Q: The target is an AMIN-like domain-containing protein from Promicromonosporaceae.

Target sequence: MRTRLRLAAAASVMAVSLLASGCTAPSSGLPDAAAASVADELAAADAADAATEAELAEEAAERLAAEERTIHGELTARESAAAAVLDDVWWWLDSPPSADAALTVTGARTELLDGVDRLVLDLAGTGEPGWGVEVVETASDDGSGFPVEVEGDQFVLLRLAGMEFPVDAEHAQIEPQLLDVDGAALAQVAVRFWSEGNLNVFLGVVGDGEPQVTAELHHDPLRLVVDVAHP

Starting nanobody: QVQLQESGGGLVQAGGSLRLSCAASGSIYGIYMADWDRQAPGKQRELVATISSEGYTKYADSVKGRFTISRDNAKNTVYLQMNSLKPEDTAVYYCNALIIRGPNDFGRYWGQGTQVTVSS

A model of the two together, with the target as the first chain:
Amino acid sequence: MRTRLRLAAAASVMAVSLLASGCTAPSSGLPDAAAASVADELAAADAADAATEAELAEEAAERLAAEERTIHGELTARESAAAAVLDDVWWWLDSPPSADAALTVTGARTELLDGVDRLVLDLAGTGEPGWGVEVVETASDDGSGFPVEVEGDQFVLLRLAGMEFPVDAEHAQIEPQLLDVDGAALAQVAVRFWSEGNLNVFLGVVGDGEPQVTAELHHDPLRLVVDVAHP
Amino acid sequence: QVQLQESGGGLVQAGGSLRLSCAASGSIYGIYMADWDRQAPGKQRELVATISSEGYTKYADSVKGRFTISRDNAKNTVYLQMNSLKPEDTAVYYCNALIIRGPNDFGRYWGQGTQVTVSS
């Protein structure tokens, strides 16, 4: 777990090097002992900030771990050693997006195959998407909380990350839609809205058993293939 | 049933300001994403600004720093604040929005347009 590495954009780190240097003291009339005391207080504040940052990082990792079972949030980009901490930033995904990801979903279709019901998401743009699969108790949109009505006994959330804002994209993003599948494992698919770099897809799964969902990225053409095994 | 109504256009001198409004009426859950487009005489329609349900915004380079898109979800209304207006901003401005009417009921709607004329 490499969550202890942070983005350089953490604004709470303020290294003020006001050392006791006599006549440049921040307030008039400060004696040398007061200037040294101010330096000690600044050093203590730096140490407290570091300890607080470590505690916040541990708390944040704990929250992110708990939220792995719920819904996506936005992701905060990280700098310095970013490659070393990319796994931590995208811990809630099964596969992280490439650094240059800027993609749209240009098509969605389903196929009824022997042993599986399949969803295919066609992709266009730059890089490779991130994605994650999670069983959820209710289907609702991120942020807004708008309910999503999708047929099924259980619900699986497929999250796609690295999705370009549709207005900027060379290739048109498909509109939100329902796909009626009526398969042995997959009843219905709800393709939702782009939100903060993500596109969510809800899978309505047939049956009460634990859903068996796999996703794999294919190339030429670029597409995400999601299989739901028959019970 | 759902309608978008623009208002706030008009004639203004260069350097002036206008605020456009786009109000969604009808039975809706809300506005998911909304755009302001514009079309000048003899020109193709172009995107001016867009705003998502969470408030993420994007602007055309020609208006960046001068125009601000915003929304009031309680009023189902989207705004375009246009500052430092130039004669080349003269156009009909159109609002369009992806509207959520129910859990699986969506539609994109367009307003009729409002004229903005910037005199030199």

All structures and binding changes here are computed predictions, not measurements.

The binder's N104, in CDR3, touches target E149 and L178 and hydrogen-bonds to the E149 backbone. Does N104S hurt or help binding?

A: It is predicted to hurt. The variant cannot be placed reliably, but serine may be too short to reach that backbone.

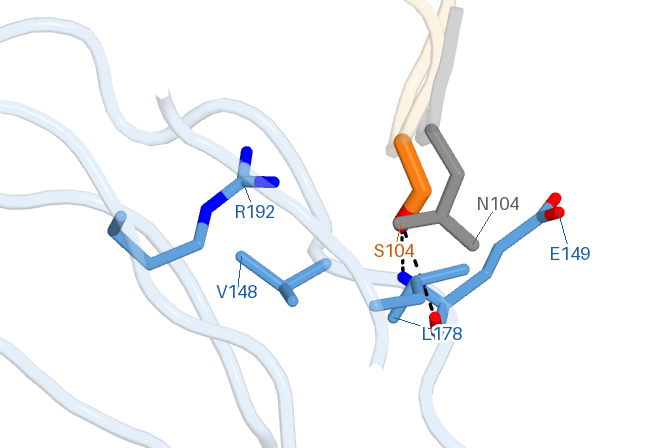
N104S near target V148, E149, L178 and R192, with the old side chain gray, the new one orange and target residues blue. Dashes in these pictures mark polar contacts in a single prediction; the text goes by what most predictions agree on, which may be fewer bonds.

Q: Are Y56P, K58N and F106I tolerated together? Binder Y56 touches target W194, K58 meets F165 and forms a salt bridge with D168, and F106 rests against P176 and F193.

A: No, predicted affinity drops. The pose is uncertain, and the cost of losing the aromatic rings cannot be separated from that of losing the charge.

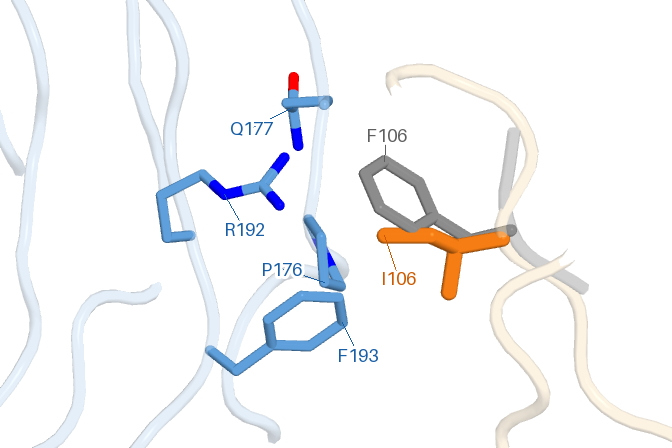
F106I, overlaid on the parent's pose, near target P176, Q177, R192 and F193.

Q: Binder S53, in CDR2, has no consistent target contact. Is the S53D variant stronger?

A: No, it is expected to bind about as well, though its pose is unresolved. The starting design remains the parent.

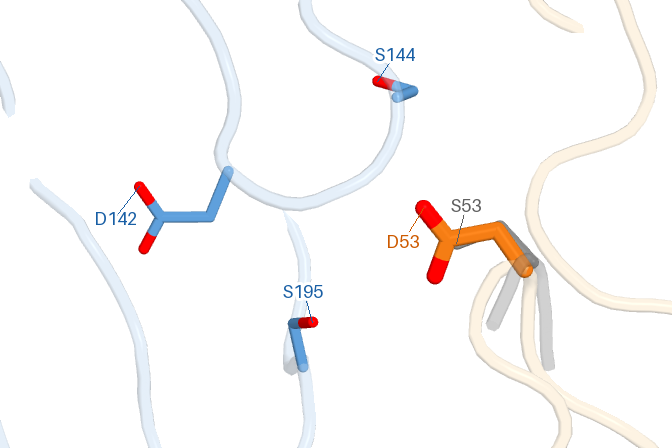
S53D near target D142, S144 and S195.

Q: Does combining Y29F, E54D and L98M hurt or help? Binder Y29 touches target F146 and P147, E54 hydrogen-bonds to S195 beside the like-charged E196, and L98 contacts P176 and F193.

A: Neither, by prediction, so the parent stays. F29 retains only target F146, D54 keeps both the hydrogen bond and the acidic neighbor, and M98 moves to target E175.

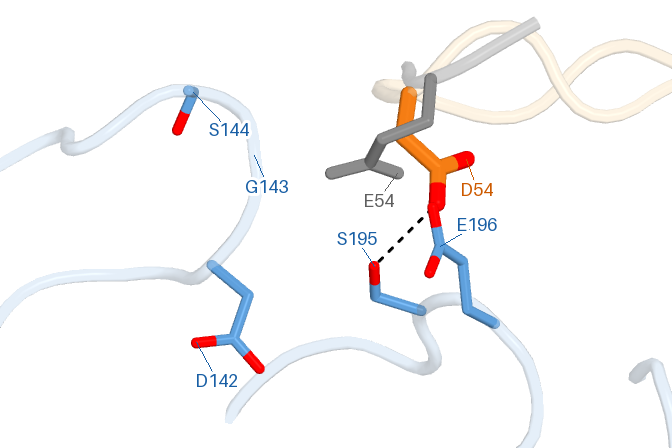
E54D near target S144, S195 and E196.

Q: Are Y29W, S53D and K58Y tolerated together? They replace the binder's ring against target F146 and P147, its unengaged serine and its salt bridge to target D168.

A: Yes, and predicted affinity even improves, making this the parent. In a shifted pose, W29 covers target F146 and P147, D53 grazes S144, and Y58 lies against F165, V167 and D168. Added aromatic surface may outweigh the salt bridge, though no substitution is isolated here.

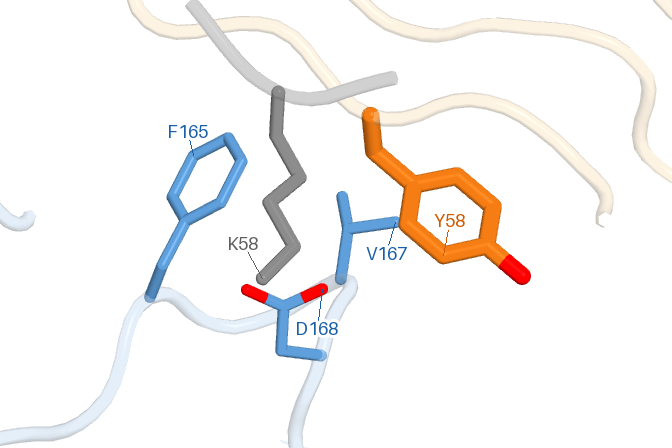
K58Y near target F165, V167 and D168.

Q: Binder Y56, in CDR2, now touches target W194 and E196. Is the Y56H variant stronger?

A: Yes, it is modelled as stronger and becomes the parent. The pose moves again, and H56 contacts target F165 and W194. Its smaller ring may fit better against those aromatics.

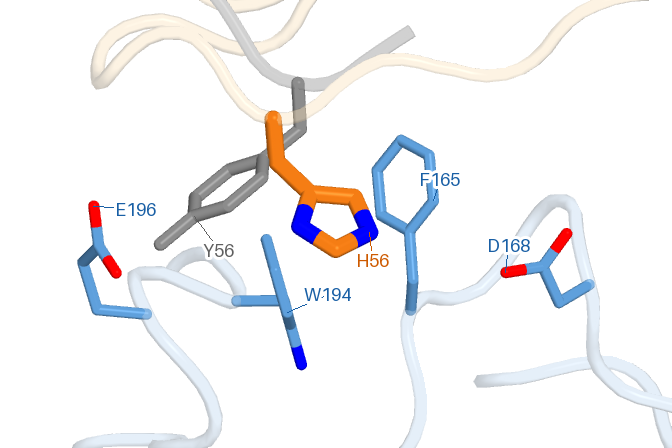
Y56H near target F165, D168, W194 and E196.

Q: Binder P103, in CDR3, touches target E149, and its backbone hydrogen-bonds to R192. Does P103I hurt or help?

A: It hurts predicted binding. Isoleucine still meets E149, but the bond to R192 disappears. Proline probably holds the loop in a shape that favors that bond.

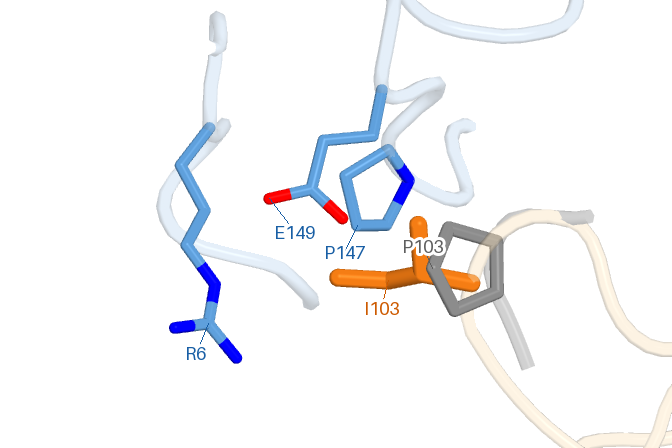
P103I, with the parent overlaid on the new pose, near target R6, P147 and E149.

Q: Binder I100 sits against target F146 and F193. Is I100K tolerated?

A: No, computed affinity falls sharply. No dependable pose emerges, but burying a charge against these phenylalanines would likely be costly.

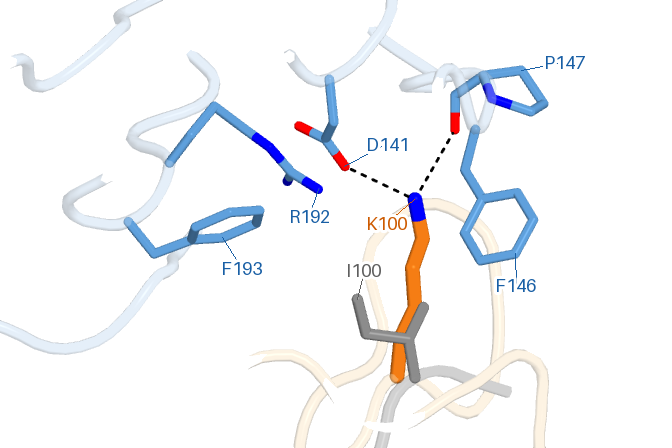
I100K near target D141, F146, P147, R192 and F193.

Q: Binder W29, in CDR1, covers target F146 and P147. Is the W29Y variant stronger?

A: No, it is predicted to be weaker. Tyrosine only brushes F146, and binder N104 loses a hydrogen bond to target R192. Gains elsewhere, including a salt bridge from binder R108 to target E175, do not compensate. Tryptophan's broader ring seems to suit this patch.

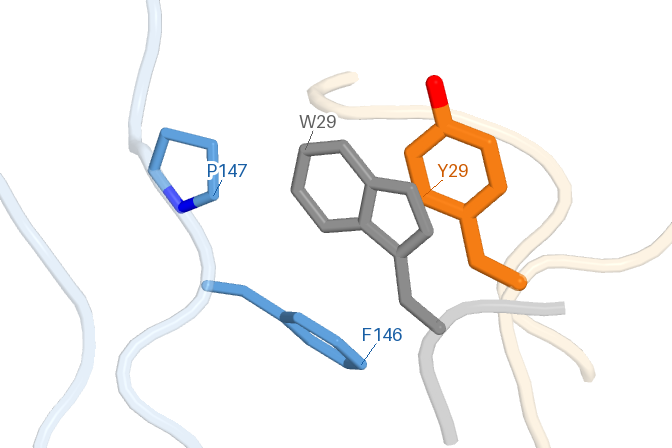
W29Y near target F146 and P147.

Q: Binder F106, in CDR3, rests against target P176 and F193. Does F106L hurt or help?

A: It hurts predicted binding badly. The pose is uncertain, but a need for a flat aromatic face would also fit the earlier variant containing F106I.

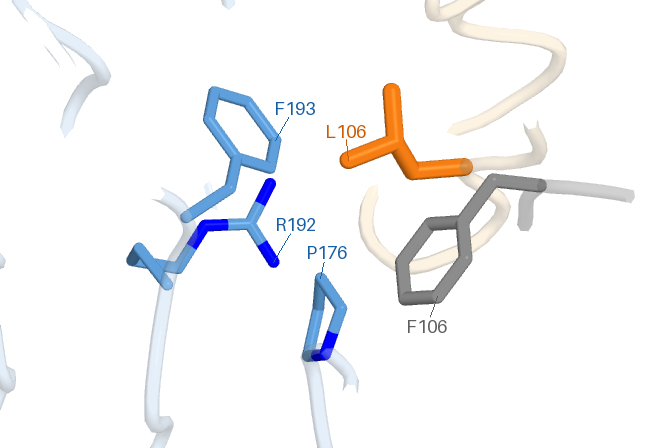
F106L near target P176, R192 and F193.

Q: Binder Y32, in CDR1, touches target F193 and hydrogen-bonds to the W194 backbone. Is Y32S tolerated?

A: No, modelled affinity declines. Serine hardly reaches F193 and lacks the hydrogen bond. The pose shifts, bringing binder M33, L47 and T50 against target P166, V167 and F165, apparently too little to replace the tyrosine.

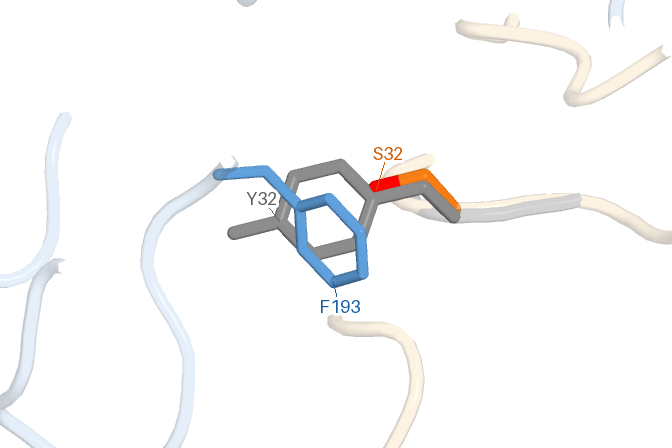
Y32S, with the parent overlaid on the new pose, near target F193.

Q: Binder L98, in CDR3, contacts target F193. Is the L98R variant stronger?

A: Yes, it is predicted to be far stronger and becomes the parent. Arginine itself only skims target P166. Elsewhere, binder Y32, M33 and L47 gain contacts with target P176, P166 and V167, while Y32 and E54 lose their hydrogen bonds to target W194 and S195. The benefit may be indirect; these contacts do not explain its size.

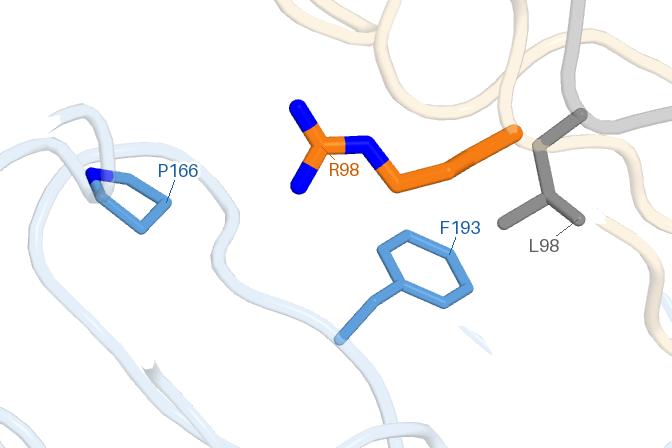
L98R near target P166 and F193.

Q: Does combining D53F, I100L and N104R hurt or help? Binder D53 now touches target F193 and hydrogen-bonds to S195, I100 spans F146 and F193, and N104 hydrogen-bonds to R192 and the E149 backbone.

A: It hurts greatly in the prediction. The pose shifts, F53 moves to target S144 and F146, L100 keeps only F146, and R104 bonds to Q188 instead. Binder F106 also leaves target F193, and P103 trades its R192 bond for one to the E149 backbone. Uncovering F193 may matter, but no single substitution can be blamed.

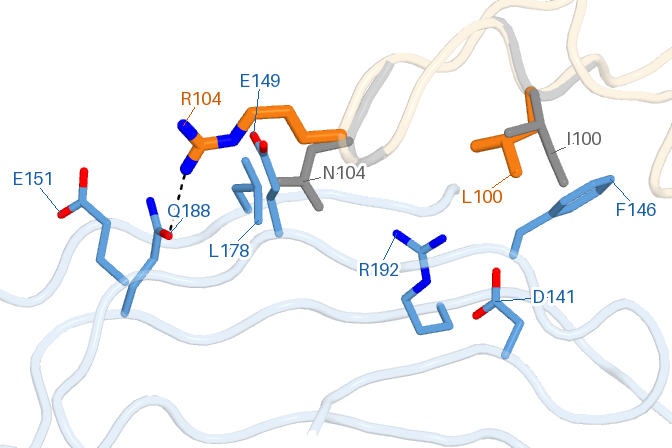
N104R and I100L, with the parent overlaid on the new pose, near target F146, E149, L178, Q188 and R192.

Q: Is N104Y tolerated? Besides making its hydrogen bonds, binder N104 lies against target E149 and L178.

A: No, much of the predicted affinity is lost. Tyrosine keeps the packing but neither bond, and binder Y58 loses target F165. This suggests that asparagine's precisely placed amide matters more than bulk.

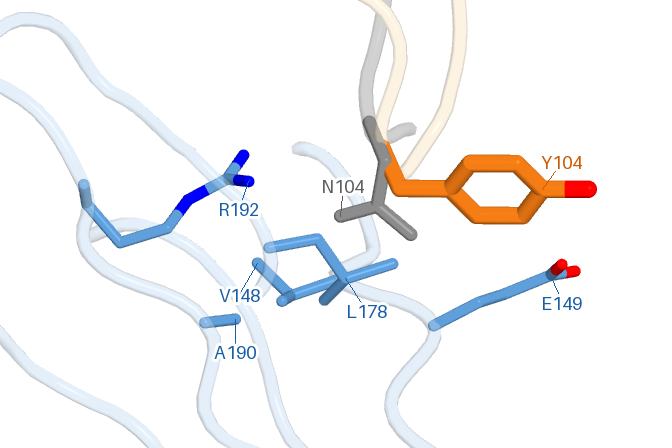
N104Y near target E149, L178, A190 and R192.

Q: Is a variant with T57P, Y58F and N104Y stronger? Binder T57 grazes target F165, Y58 contacts F165 and V167, and N104 bonds to E149 and R192.

A: No, it is expected to be far weaker. P57 has no stable contact, F58 keeps both partners, Y104 again lacks the hydrogen bonds, and binder F106 loses target F193. N104Y alone could account for the drop, leaving the other substitutions hard to judge.

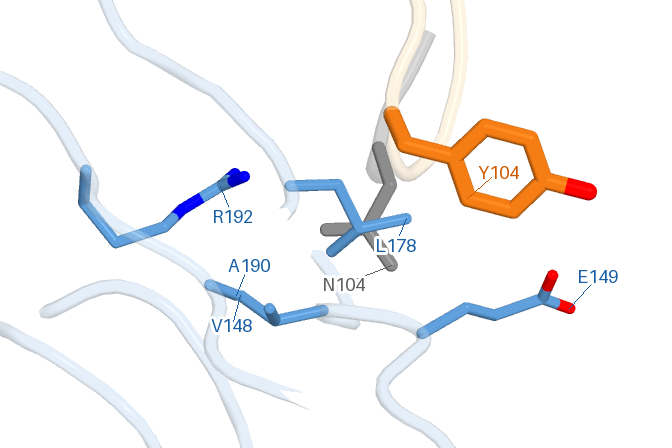
N104Y in the combined variant, near target E149, L178, A190 and R192.

Q: Do Y32I, T57F and Y58I together hurt or help? Binder Y32 now touches target P176 and F193, T57 brushes F165, and Y58 covers F165 and V167.

A: They hurt predicted binding severely. In an altered pose, I32 keeps only target F193, I58 keeps only F165, and F57 remains marginal. Binder L47, S52 and I100 lose target V167, W194 and F193, although R98 gains a salt bridge to target E175. The widespread loss of packing probably outweighs that gain.

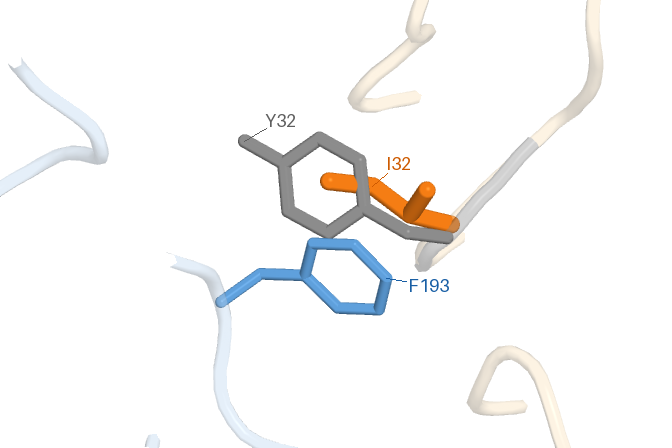
Y32I, with the parent overlaid on the new pose, near target F193.

Q: Which design is best overall?

A: The one carrying Y29W, S53D, Y56H, K58Y and L98R. It is predicted to bind far better than the start, with a confidently modelled interface.

Its sequence: QVQLQESGGGLVQAGGSLRLSCAASGSIWGIYMADWDRQAPGKQRELVATISDEGHTYYADSVKGRFTISRDNAKNTVYLQMNSLKPEDTAVYYCNARIIRGPNDFGRYWGQGTQVTVSS

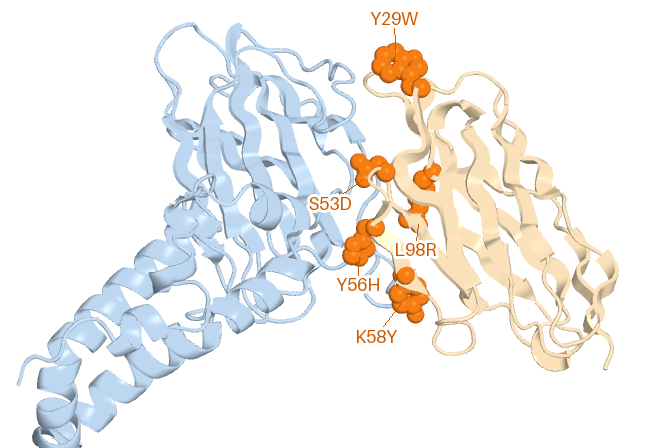
The final complex, with the target pale blue, the binder pale orange and side chains that differ from the start as orange spheres.

Q: What does this target want from a binder?

A: The predictions favor covering its aromatic loop residues. Binder W29 lies on target F146 and P147, I100 spans target F146 and F193, and the rings of Y32 and F106 meet target P176 and F193. In CDR2, they favor a compact histidine at 56 against target F165 and W194. Y58 covers target F165 and V167, and D53 bonds to target S195, though neither shows a benefit in isolation.

In CDR3, they favor proline at 103 and asparagine at 104 for hydrogen bonding around target E149 and R192, and arginine at 98 for reasons that remain unclear. They argue against lysine at 100, smaller side chains at 29, 32 or 106, and either shortening or enlarging N104.